# Changing an antibody against a Convivina XRE family regulator

The starting design is an antibody Fv modelled across strands and helices of a DNA-binding XRE family transcriptional regulator from Convivina.

Target: MTFGSVKDDLRFQAVVVNDGRIEERDQRIYDNFREASNRVRVLTERTGKVWAFTTIKPNQYVNKFKQAREATGLSQEELALKSGVNLKAIRSLEVGKGNAGSYVLSRLSQWLNTPVDVMKGWN

Starting design: VH: EVQLVQSGAEVKKPGSSVKVSCKASGGTFSLYYISWVRQAPGQGLEWMGVIFPDSDIPNYAQKFQGRVTITADESTSTAYMELSSLRSEDTAVYYCARGSMTPKPLLFDYWGQGTLVTVSS VL: NFMLTQPHSVSESPGKTVTISCTRSSGSIGGSYVQWYQQRPGSAPTTVIYEDKRRPSGVPDRFSGSIDSSSNSASLTISGLKTEDEADYYCQSSDRSGITWVFGGGTKLTVL

Predicted starting complex, target first:
């Protein structure tokens, strides 16, 4: 059952904007204001740049999990079968609706040819 | 520096629609959102919805879903709220408020002056 | 969804301290940020607290916000009350996403 038409697809991404253009995107995608606000605050402190966040639809961002899977030539279904990770979980990660924990990342690491520590930064 | 100026008061008949504008002046228009809040006479604040102009994505309170349309025009720095199928209980002052998408995103830094909409026969 | 319940009115003398409560009916109060707004008659609201306890520039430090997980509530505390503090006060919070908002019913503060 869906309770809000646009809300279920709404995501947030930290960005640096200069002269009305996005010049830098953080790779993390959030489904709530609180986490996005905290990320913007952390990035602003760490980098000395003024970060903000923007709203995005799933099709408006580059998803690193999807890129990694496509580089291997595996379909989502093939990755699910080989890794033992639920197909719905893989699909959710690739549209920014999921947040993989250590267990899921360890299962995906060998099949995506990507270290767990690198994939933690994609969440 | 930034001011939100809303369109003037309106008197409407039941069953009609109203469209209230909210124009931002001054400052740099980017990376903020506009929320609409109404207040019936002698009553509290009631949230109606929000729009994120950079992605043109609105989100509405469930009570108003199907009757409200919130839009923004970045070229004129103006947001709009349209409420249809008006009833007498829609008589209220309608406010726009702006929040920043920078490190203080839950701080409404500017409110419009309010627009009285009266719905009567 | 959820409701935020505030007392209808509170009163206190100048120089004293008042606390206005805001109780969330479902979901954790600590799972979303709480804002507080002041509204004087005939005026638009202004923010006095955001993100549970942060003050916007220009808001005196006698205004403070707090969260109590055990009662599932937020509180606005105003110390050193002044007559200019007489106003309506509203809490506001959101669902987990942060973009669907709910206001409390409001509290009339009278400074006697």
């Amino acid at each position: 059952m869906t309770f809000g038409s646009v809300k279920d697809d709404l995501r947030f991404q930290a960005v640096v904007v200069n002269d009305g253009r996005i010049e830098e995107r953080d790779q993390r995608i959030y489904d709530n204001f609180r986490e996005a606000s905290n990320r913007v605050r952390v990035l602003t402190e760490r980098t000395g740049k003024v970060w903000a966040f923007t709203t995005i639809k799933p099709n408006q961002y580059v998803n690193k999990f999807k890129q990694a899977r496509e580089a291997t030539g595996l379909s989502q279904e093939e990755l699910a079968l080989k890794s033992g990770v639920n197909l719905k979980a893989i699909r959710s990660l690739e549209v920014g609706k999921g947040n993989a924990g250590s267990y899921v990342l360890s299962r995906l690491s060998q099949w995506l040819n990507t270290p767990v520590d690198v994939m933690k930064g994609w969440n | 520096e930034v001011q939100l100026v809303q369109s003037g008061a309106e008197v409407k008949k039941p069953g009609s629609s109203v469209k209230v504008s909210c124009k931002a002046s001054g400052g740099t228009f980017s990376l903020y959102y506009i929320s609409w809040v109404r207040q019936a006479p002698g009553q509290g604040l009631e949230w109606m919805g929000v729009i994120f102009p950079d992605s043109d994505i609105p989100n509405y309170a469930q009570k108003f879903q199907g009757r409200v349309t919130i839009t923004a025009d970045e070229s004129t720095s103006t947001a709009y709220m349209e409420l249809s199928s008006l009833r007498s209980e829609d008589t209220a002052v309608y406010y726009c408020a702006r929040g920043s998408m920078t490190p203080k995103p839950l701080l409404f830094d500017y409110w419009g002056q309010g627009t009285l909409v009266t719905v009567s026969s | 969804n959820f409701m935020l319940t505030q007392p209808h009115s509170v009163s206190e003398s100048p120089g004293k301290t008042v606390t206005i409560s805001c109780t969330r009916s479902s979901g954790s109060i600590g799972g979303s940020y709480v804002q507080w707004y002041q509204q004087r008659p005939g005026s638009a609201p202004t923010t006095v607290i955001y993100e549970d306890k942060r003050r916007p520039s220009g808001v005196p430090d006698r205004f403070s916000g707090s969260i109590d997980s055990s009662s599932n509530s937020a509180s606005l505390t105003i110390s050193g009350l002044k007559t200019e503090d007489e106003a309506d006060y509203y809490c506001q919070s959101s669902d987990r996403s942060g973009i669907t908002w709910v206001f409390g019913g409001g509290t009339k503060l009278t400074v006697l």

All structures and effects on binding here come from prediction, not laboratory measurement. Numbering runs sequentially along each chain, without an antibody scheme.

Heavy-chain Met101 pairs backbones with target Phe53, while heavy-chain Asp54 and Ser55 hydrogen-bond to target Thr55. The light chain forms salt bridges with target Lys7, Asp31 and Arg41. Each step modifies the parent sequence, the best design so far.

## Serine in place of heavy-chain Thr102

Q: Thr102 rests against target Ala52. Does serine make the antibody a weaker binder?

A: No, predicted binding is about unchanged, so threonine stays. Serine keeps that contact, suggesting the methyl group is dispensable, though light-chain Gly30 loses its hydrogen bond to target Arg34.

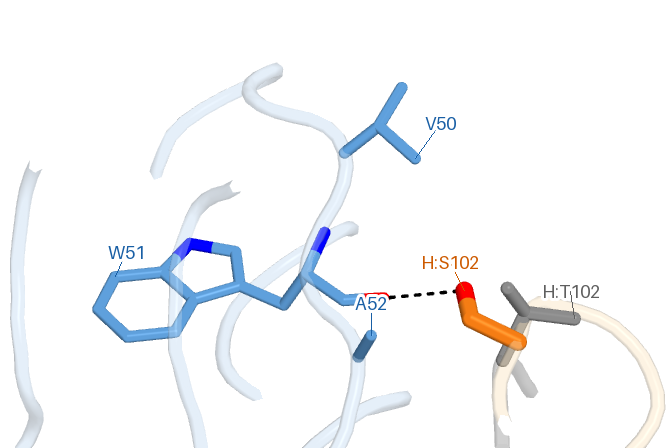
Serine (orange) in place of heavy-chain Thr102 (gray), with target Val50, Trp51 and Ala52 (blue). Dashes in these pictures mark polar contacts in a single prediction; the description keeps to bonds found in a majority of the models.

## Aspartate in place of heavy-chain Asn59

Q: Asn59 grazes target Lys7. Does aspartate improve or worsen binding?

A: Neither; the prediction looks neutral, and asparagine stays. Aspartate contacts Lys7 more fully but forms no salt bridge, and the light-chain Gly30 bond again disappears.

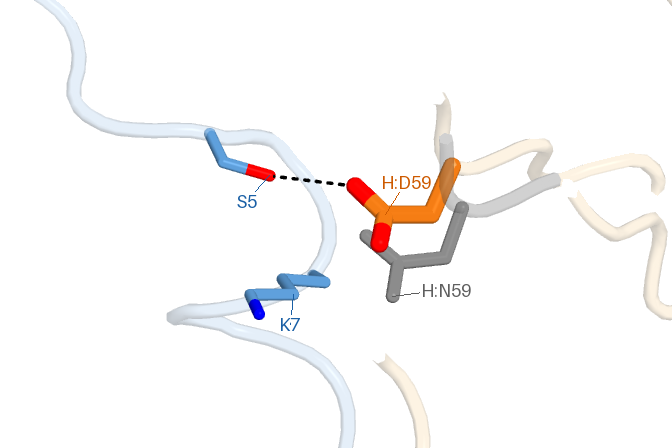
Aspartate in place of heavy-chain Asn59, with target Ser5 and Lys7.

## Threonine and alanine in place of heavy-chain Ile57 and Pro103

Q: Ile57 touches target Val6, Leu10 and Lys57; Pro103 touches target Val40. Should I expect these changes to leave binding intact, or alter it?

A: Alter it, for the better, as modelled; both enter the parent sequence. Thr57 keeps Val6 and Leu10, while Ala103 meets target Arg41. The light chain loses a hydrogen bond to target Asn38, and both a salt bridge and a like-charge encounter with Arg41. Reduced repulsion may help, but neither change can be credited alone.

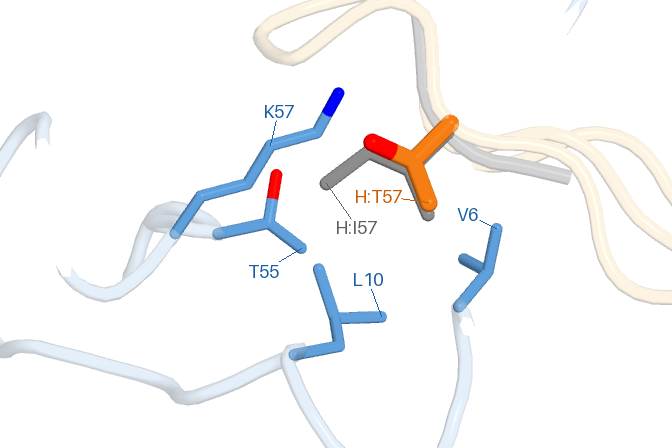
Threonine in place of heavy-chain Ile57, with target Val6, Leu10 and Lys57.

## Valine in place of heavy-chain Met101

Q: Besides pairing backbones, Met101 lies against target Phe12, Phe53 and Thr54. Is complex formation favoured or disfavoured by valine?

A: Strongly disfavoured in the prediction, so methionine stays. Valine keeps the pairing and reaches target Ala52, but loses Phe12 and Thr54; heavy-chain Asp54 also loses its bonds to target Thr55. A short, branched side chain probably cannot fit this space as flexible methionine does.

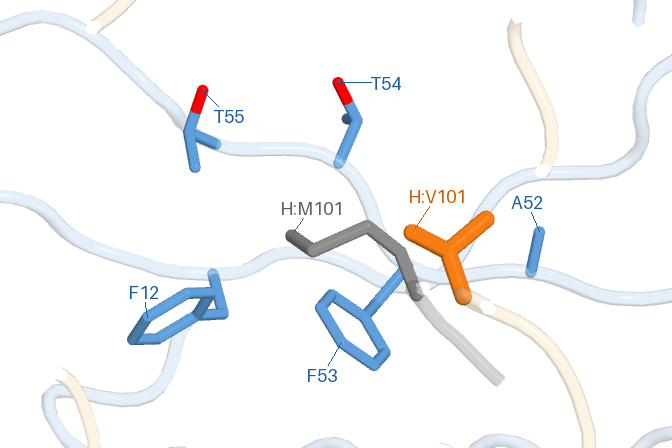
Valine in place of heavy-chain Met101, with target Phe12, Phe53 and Thr54.

## Methionine in place of heavy-chain Phe52, asparagine in place of light-chain Ser32

Q: Phe52 nestles among target Leu10, Phe12, Phe33 and Thr55; Ser32 brushes target Arg34. At your best estimate, does this pair strengthen, weaken or preserve binding?

A: Weakens it greatly, by this computed estimate, and neither is kept. No reliable pose emerges, so contacts cannot explain it. Lost aromatic packing is plausible but unproven.

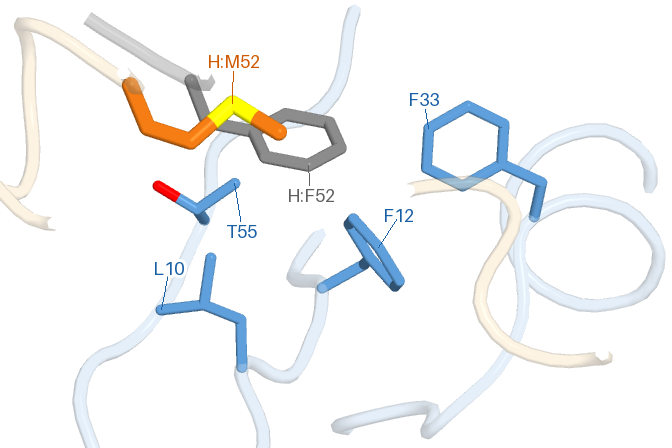
Methionine in place of heavy-chain Phe52, with target Leu10, Phe12 and Phe33.

## Isoleucine in place of heavy-chain Leu31

Q: Leu31 touches target Val17 and Thr54. Does isoleucine make a weaker binder?

A: No, a stronger one is predicted, and isoleucine joins the parent sequence. It keeps Val17 and gains no partner, so the contacts leave the improvement unexplained.

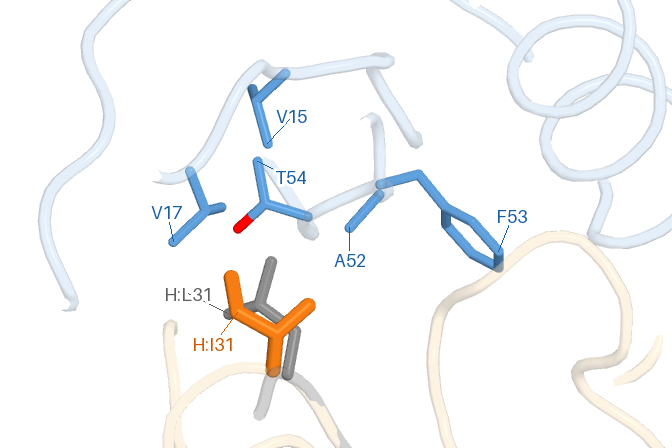
Isoleucine in place of heavy-chain Leu31, with target Val15, Val17 and Thr54.

## Serine and arginine in place of heavy-chain Thr102 and Lys104, glycine in place of light-chain Ser32

Q: Thr102 skims target Ser37, Val40 and Phe53, Lys104 has no stable target contact, and Ser32 brushes target Arg34. Does this trio improve or worsen binding?

A: Neither; it looks neutral in the model, and none is kept. All three positions remain peripheral. Light-chain Ile99 gains target Leu10 while heavy-chain Ala103 loses a hydrogen bond to target Arg41, perhaps an even trade.

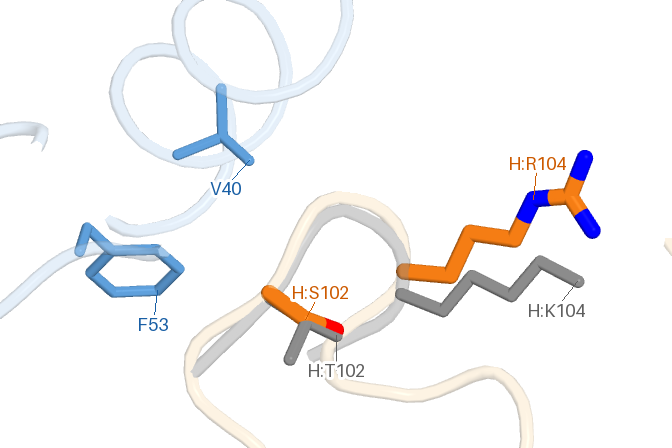
Serine and arginine in place of heavy-chain Thr102 and Lys104, with target Val40 and Phe53.

## Glycine in place of heavy-chain Ser55, valines in place of light-chain Gly30 and Tyr33

Q: Ser55 hydrogen-bonds to target Thr55; Gly30 grazes target Arg34, and Tyr33 leans on it. Should I expect binding to stay intact or change?

A: Change, much for the worse, by prediction; the parent sequence stands. The antibody cannot be placed with confidence. Removing a bonding hydroxyl and an aromatic ring could both hurt, but the changes cannot be separated.

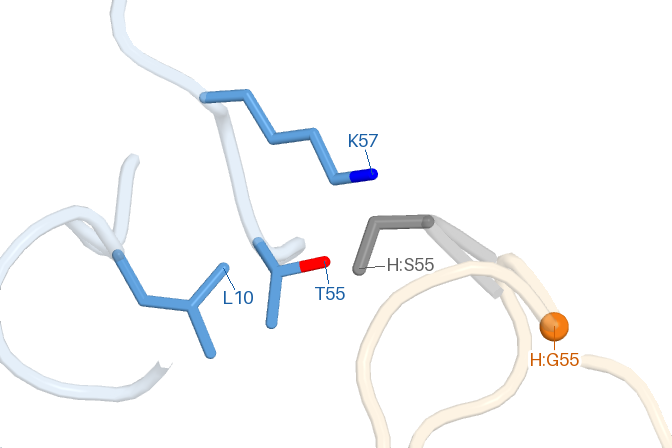
Glycine in place of heavy-chain Ser55, laid onto the earlier design's pose, with target Leu10, Thr55 and Lys57.

## Phenylalanine in place of heavy-chain Met101, serine in place of light-chain Thr100

Q: Met101 contacts target Phe12, Phe53 and Thr54; Thr100 hydrogen-bonds to target Lys7. Do these changes favour or disfavour complex formation?

A: They heavily disfavour it, as computed, and are dropped. Serine loses the Lys7 bond. Phenylalanine keeps the backbone pairing but, as with valine, the Phe12 contact and heavy-chain Asp54's bonds to target Thr55 vanish. Shape may matter beyond hydrophobicity, though serine could share the blame.

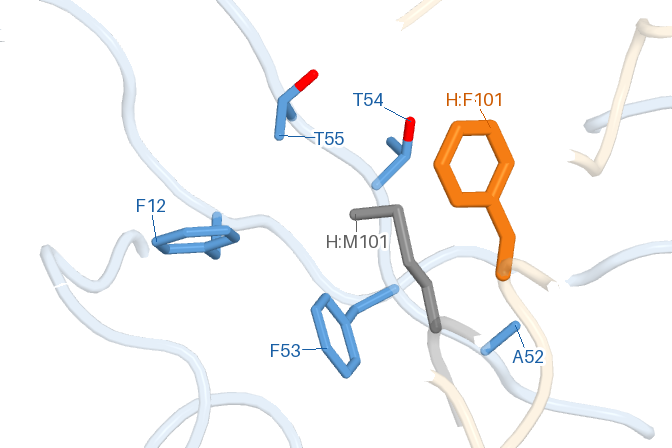
Phenylalanine in place of heavy-chain Met101, with target Phe12, Phe53 and Thr54.

## Glutamate in place of heavy-chain Asp109

Q: Asp109 makes no lasting target contact. Would you estimate that glutamate strengthens, weakens or preserves binding?

A: Preserves it, by this prediction; aspartate stays. Glutamate keeps the charge and likewise finds no target partner, which probably explains the indifference.

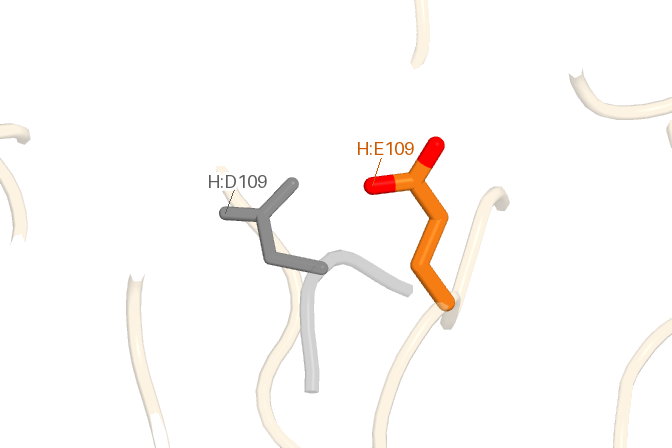
Glutamate in place of heavy-chain Asp109, with no target residue near enough to draw.

## Aspartate and tryptophan in place of heavy-chain Ser55 and Thr57

Q: Ser55 bonds to target Thr55; Thr57 touches target Val6 and Leu10. Does this pair make a weaker binder?

A: Yes, far weaker in the model, so neither is kept. Aspartate loses the bond, and tryptophan trades Leu10 for target Lys57. Heavy-chain Asp54 also releases Thr55's backbone, suggesting that the pair disrupts this polar network.

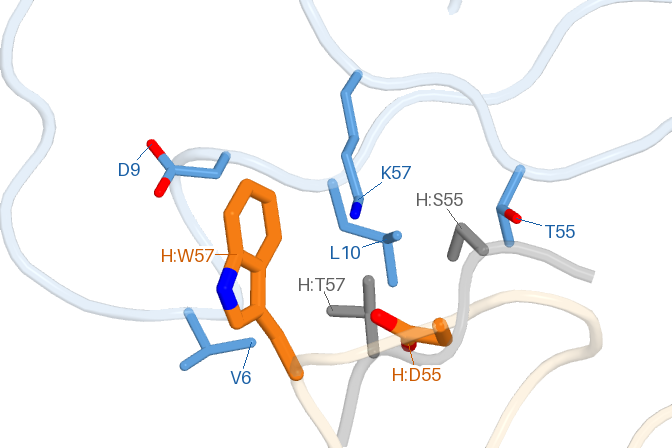
Aspartate and tryptophan in place of heavy-chain Ser55 and Thr57, with target Val6, Leu10, Thr55 and Lys57.

## Serine and leucine in place of heavy-chain Thr102 and Phe108, glycine in place of light-chain Ser32

Q: Thr102 skims target Ser37, Val40 and Phe53, Phe108 lacks a consistent target contact, and Ser32 grazes target Arg34. Does this combination improve or worsen binding?

A: Improves it, by prediction, and all three enter the parent sequence. Their contacts are unchanged and offer no explanation. Serine and glycine appear in the earlier neutral trio, hinting at an indirect effect of leucine, which is not tested alone.

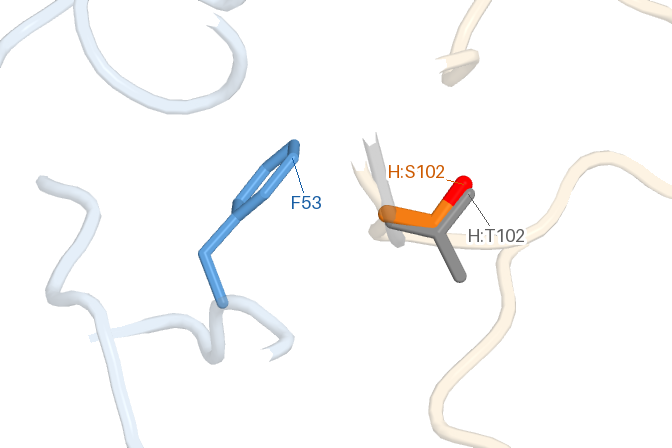
Serine in place of heavy-chain Thr102, with target Phe53.

## Tyrosine in place of heavy-chain Asp54

Q: Asp54 hydrogen-bonds to target Thr54 and Thr55, including the latter's backbone. Should I expect tyrosine to leave binding intact, or change it?

A: Change it, with a large predicted loss; aspartate stays. Tyrosine merely brushes target Gly20, Ile22 and Thr54. Its ring probably cannot reproduce the compact carboxylate's bonds, and a new salt bridge from heavy-chain Asp56 to target Lys57 does not compensate.

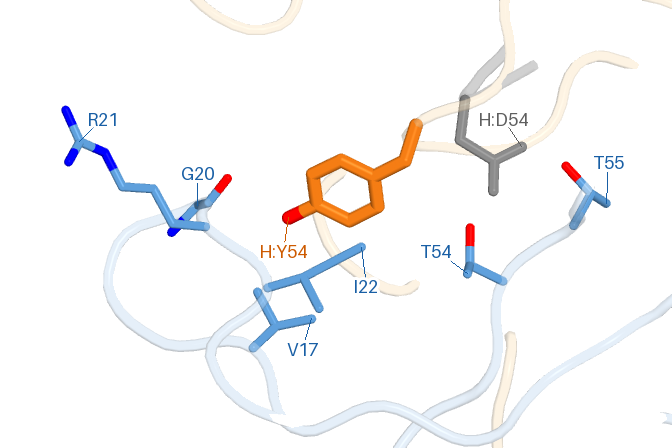
Tyrosine in place of heavy-chain Asp54, with target Gly20, Ile22, Thr54 and Thr55.

## Glutamine in place of heavy-chain Ala103

Q: Ala103 holds target Arg41 through packing and a backbone hydrogen bond. Is complex formation favoured or disfavoured by glutamine?

A: Neither; modelled formation is essentially unaffected, and alanine stays. Glutamine keeps both interactions, plausibly because a backbone bond asks little of the side chain.

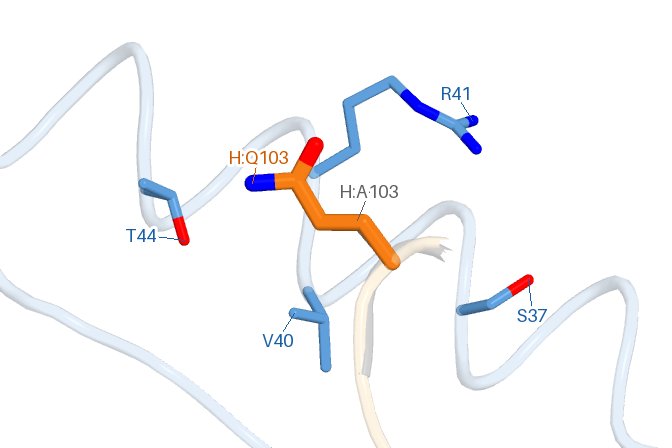
Glutamine in place of heavy-chain Ala103, with target Val40 and Arg41.

## Tyrosine and methionine in place of light-chain Asp95 and Ser97

Q: Asp95 forms a salt bridge with target Lys7; Ser97 pairs backbones with target Phe33. At your best estimate, do these changes strengthen, weaken or preserve binding?

A: They weaken it sharply, by this computed estimate, and are dropped. Tyrosine finds no steady partner, while methionine exchanges the pairing for contacts with target Asp8, Asp31 and Asn32. Either lost polar interaction could be responsible.

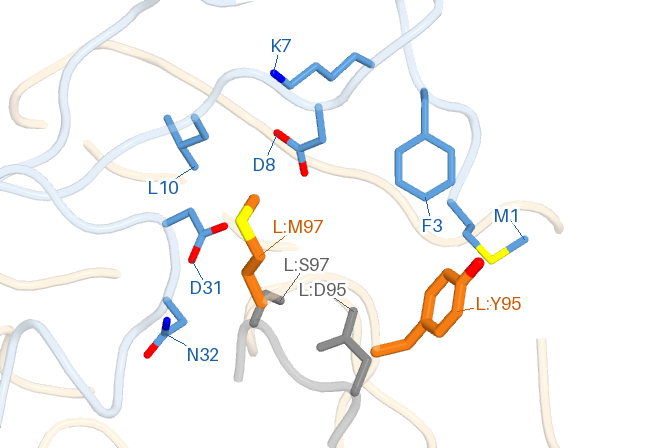
Tyrosine and methionine in place of light-chain Asp95 and Ser97, with target Lys7, Asp8, Asp31 and Asn32.

## What this target wants

The best design carries heavy-chain Ile31, Thr57, Ser102, Ala103 and Leu108, plus light-chain Gly32. It is predicted to bind far better than the start, with moderate confidence in its interface.

Final design: VH: EVQLVQSGAEVKKPGSSVKVSCKASGGTFSIYYISWVRQAPGQGLEWMGVIFPDSDTPNYAQKFQGRVTITADESTSTAYMELSSLRSEDTAVYYCARGSMSAKPLLLDYWGQGTLVTVSS VL: NFMLTQPHSVSESPGKTVTISCTRSSGSIGGGYVQWYQQRPGSAPTTVIYEDKRRPSGVPDRFSGSIDSSSNSASLTISGLKTEDEADYYCQSSDRSGITWVFGGGTKLTVL

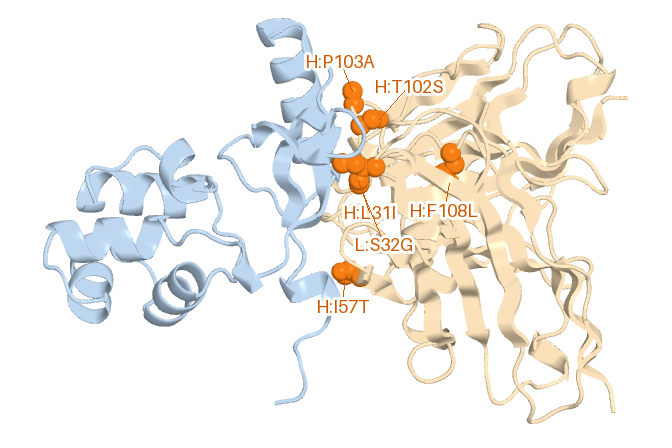
The final complex, with the target pale blue, the binder pale orange and side chains differing from the start as orange spheres.

The predictions favour hydrophobic packing around target Leu10, Phe12, Phe33 and Phe53, supplied by flexible heavy-chain Met101 and, less certainly, aromatic heavy-chain Phe52. They also favour heavy-chain Ile31 against target Val17, and compact, polar heavy-chain Asp54 bonding to target Thr54 and Thr55.

On evidence from combined changes, they prefer small heavy-chain Ser55 and Thr57, and retaining light-chain Tyr33 against target Arg34, acidic light-chain Asp95 beside target Lys7, and light-chain Ser97 paired with target Phe33. Heavy-chain positions 59, 102, 103, 104 and 109 tolerate the substitutions tried. They argue against branching or a ring at heavy-chain 101, bulky residues around heavy-chain 54 to 57, and trading the light chain's polar anchors for larger, greasier side chains.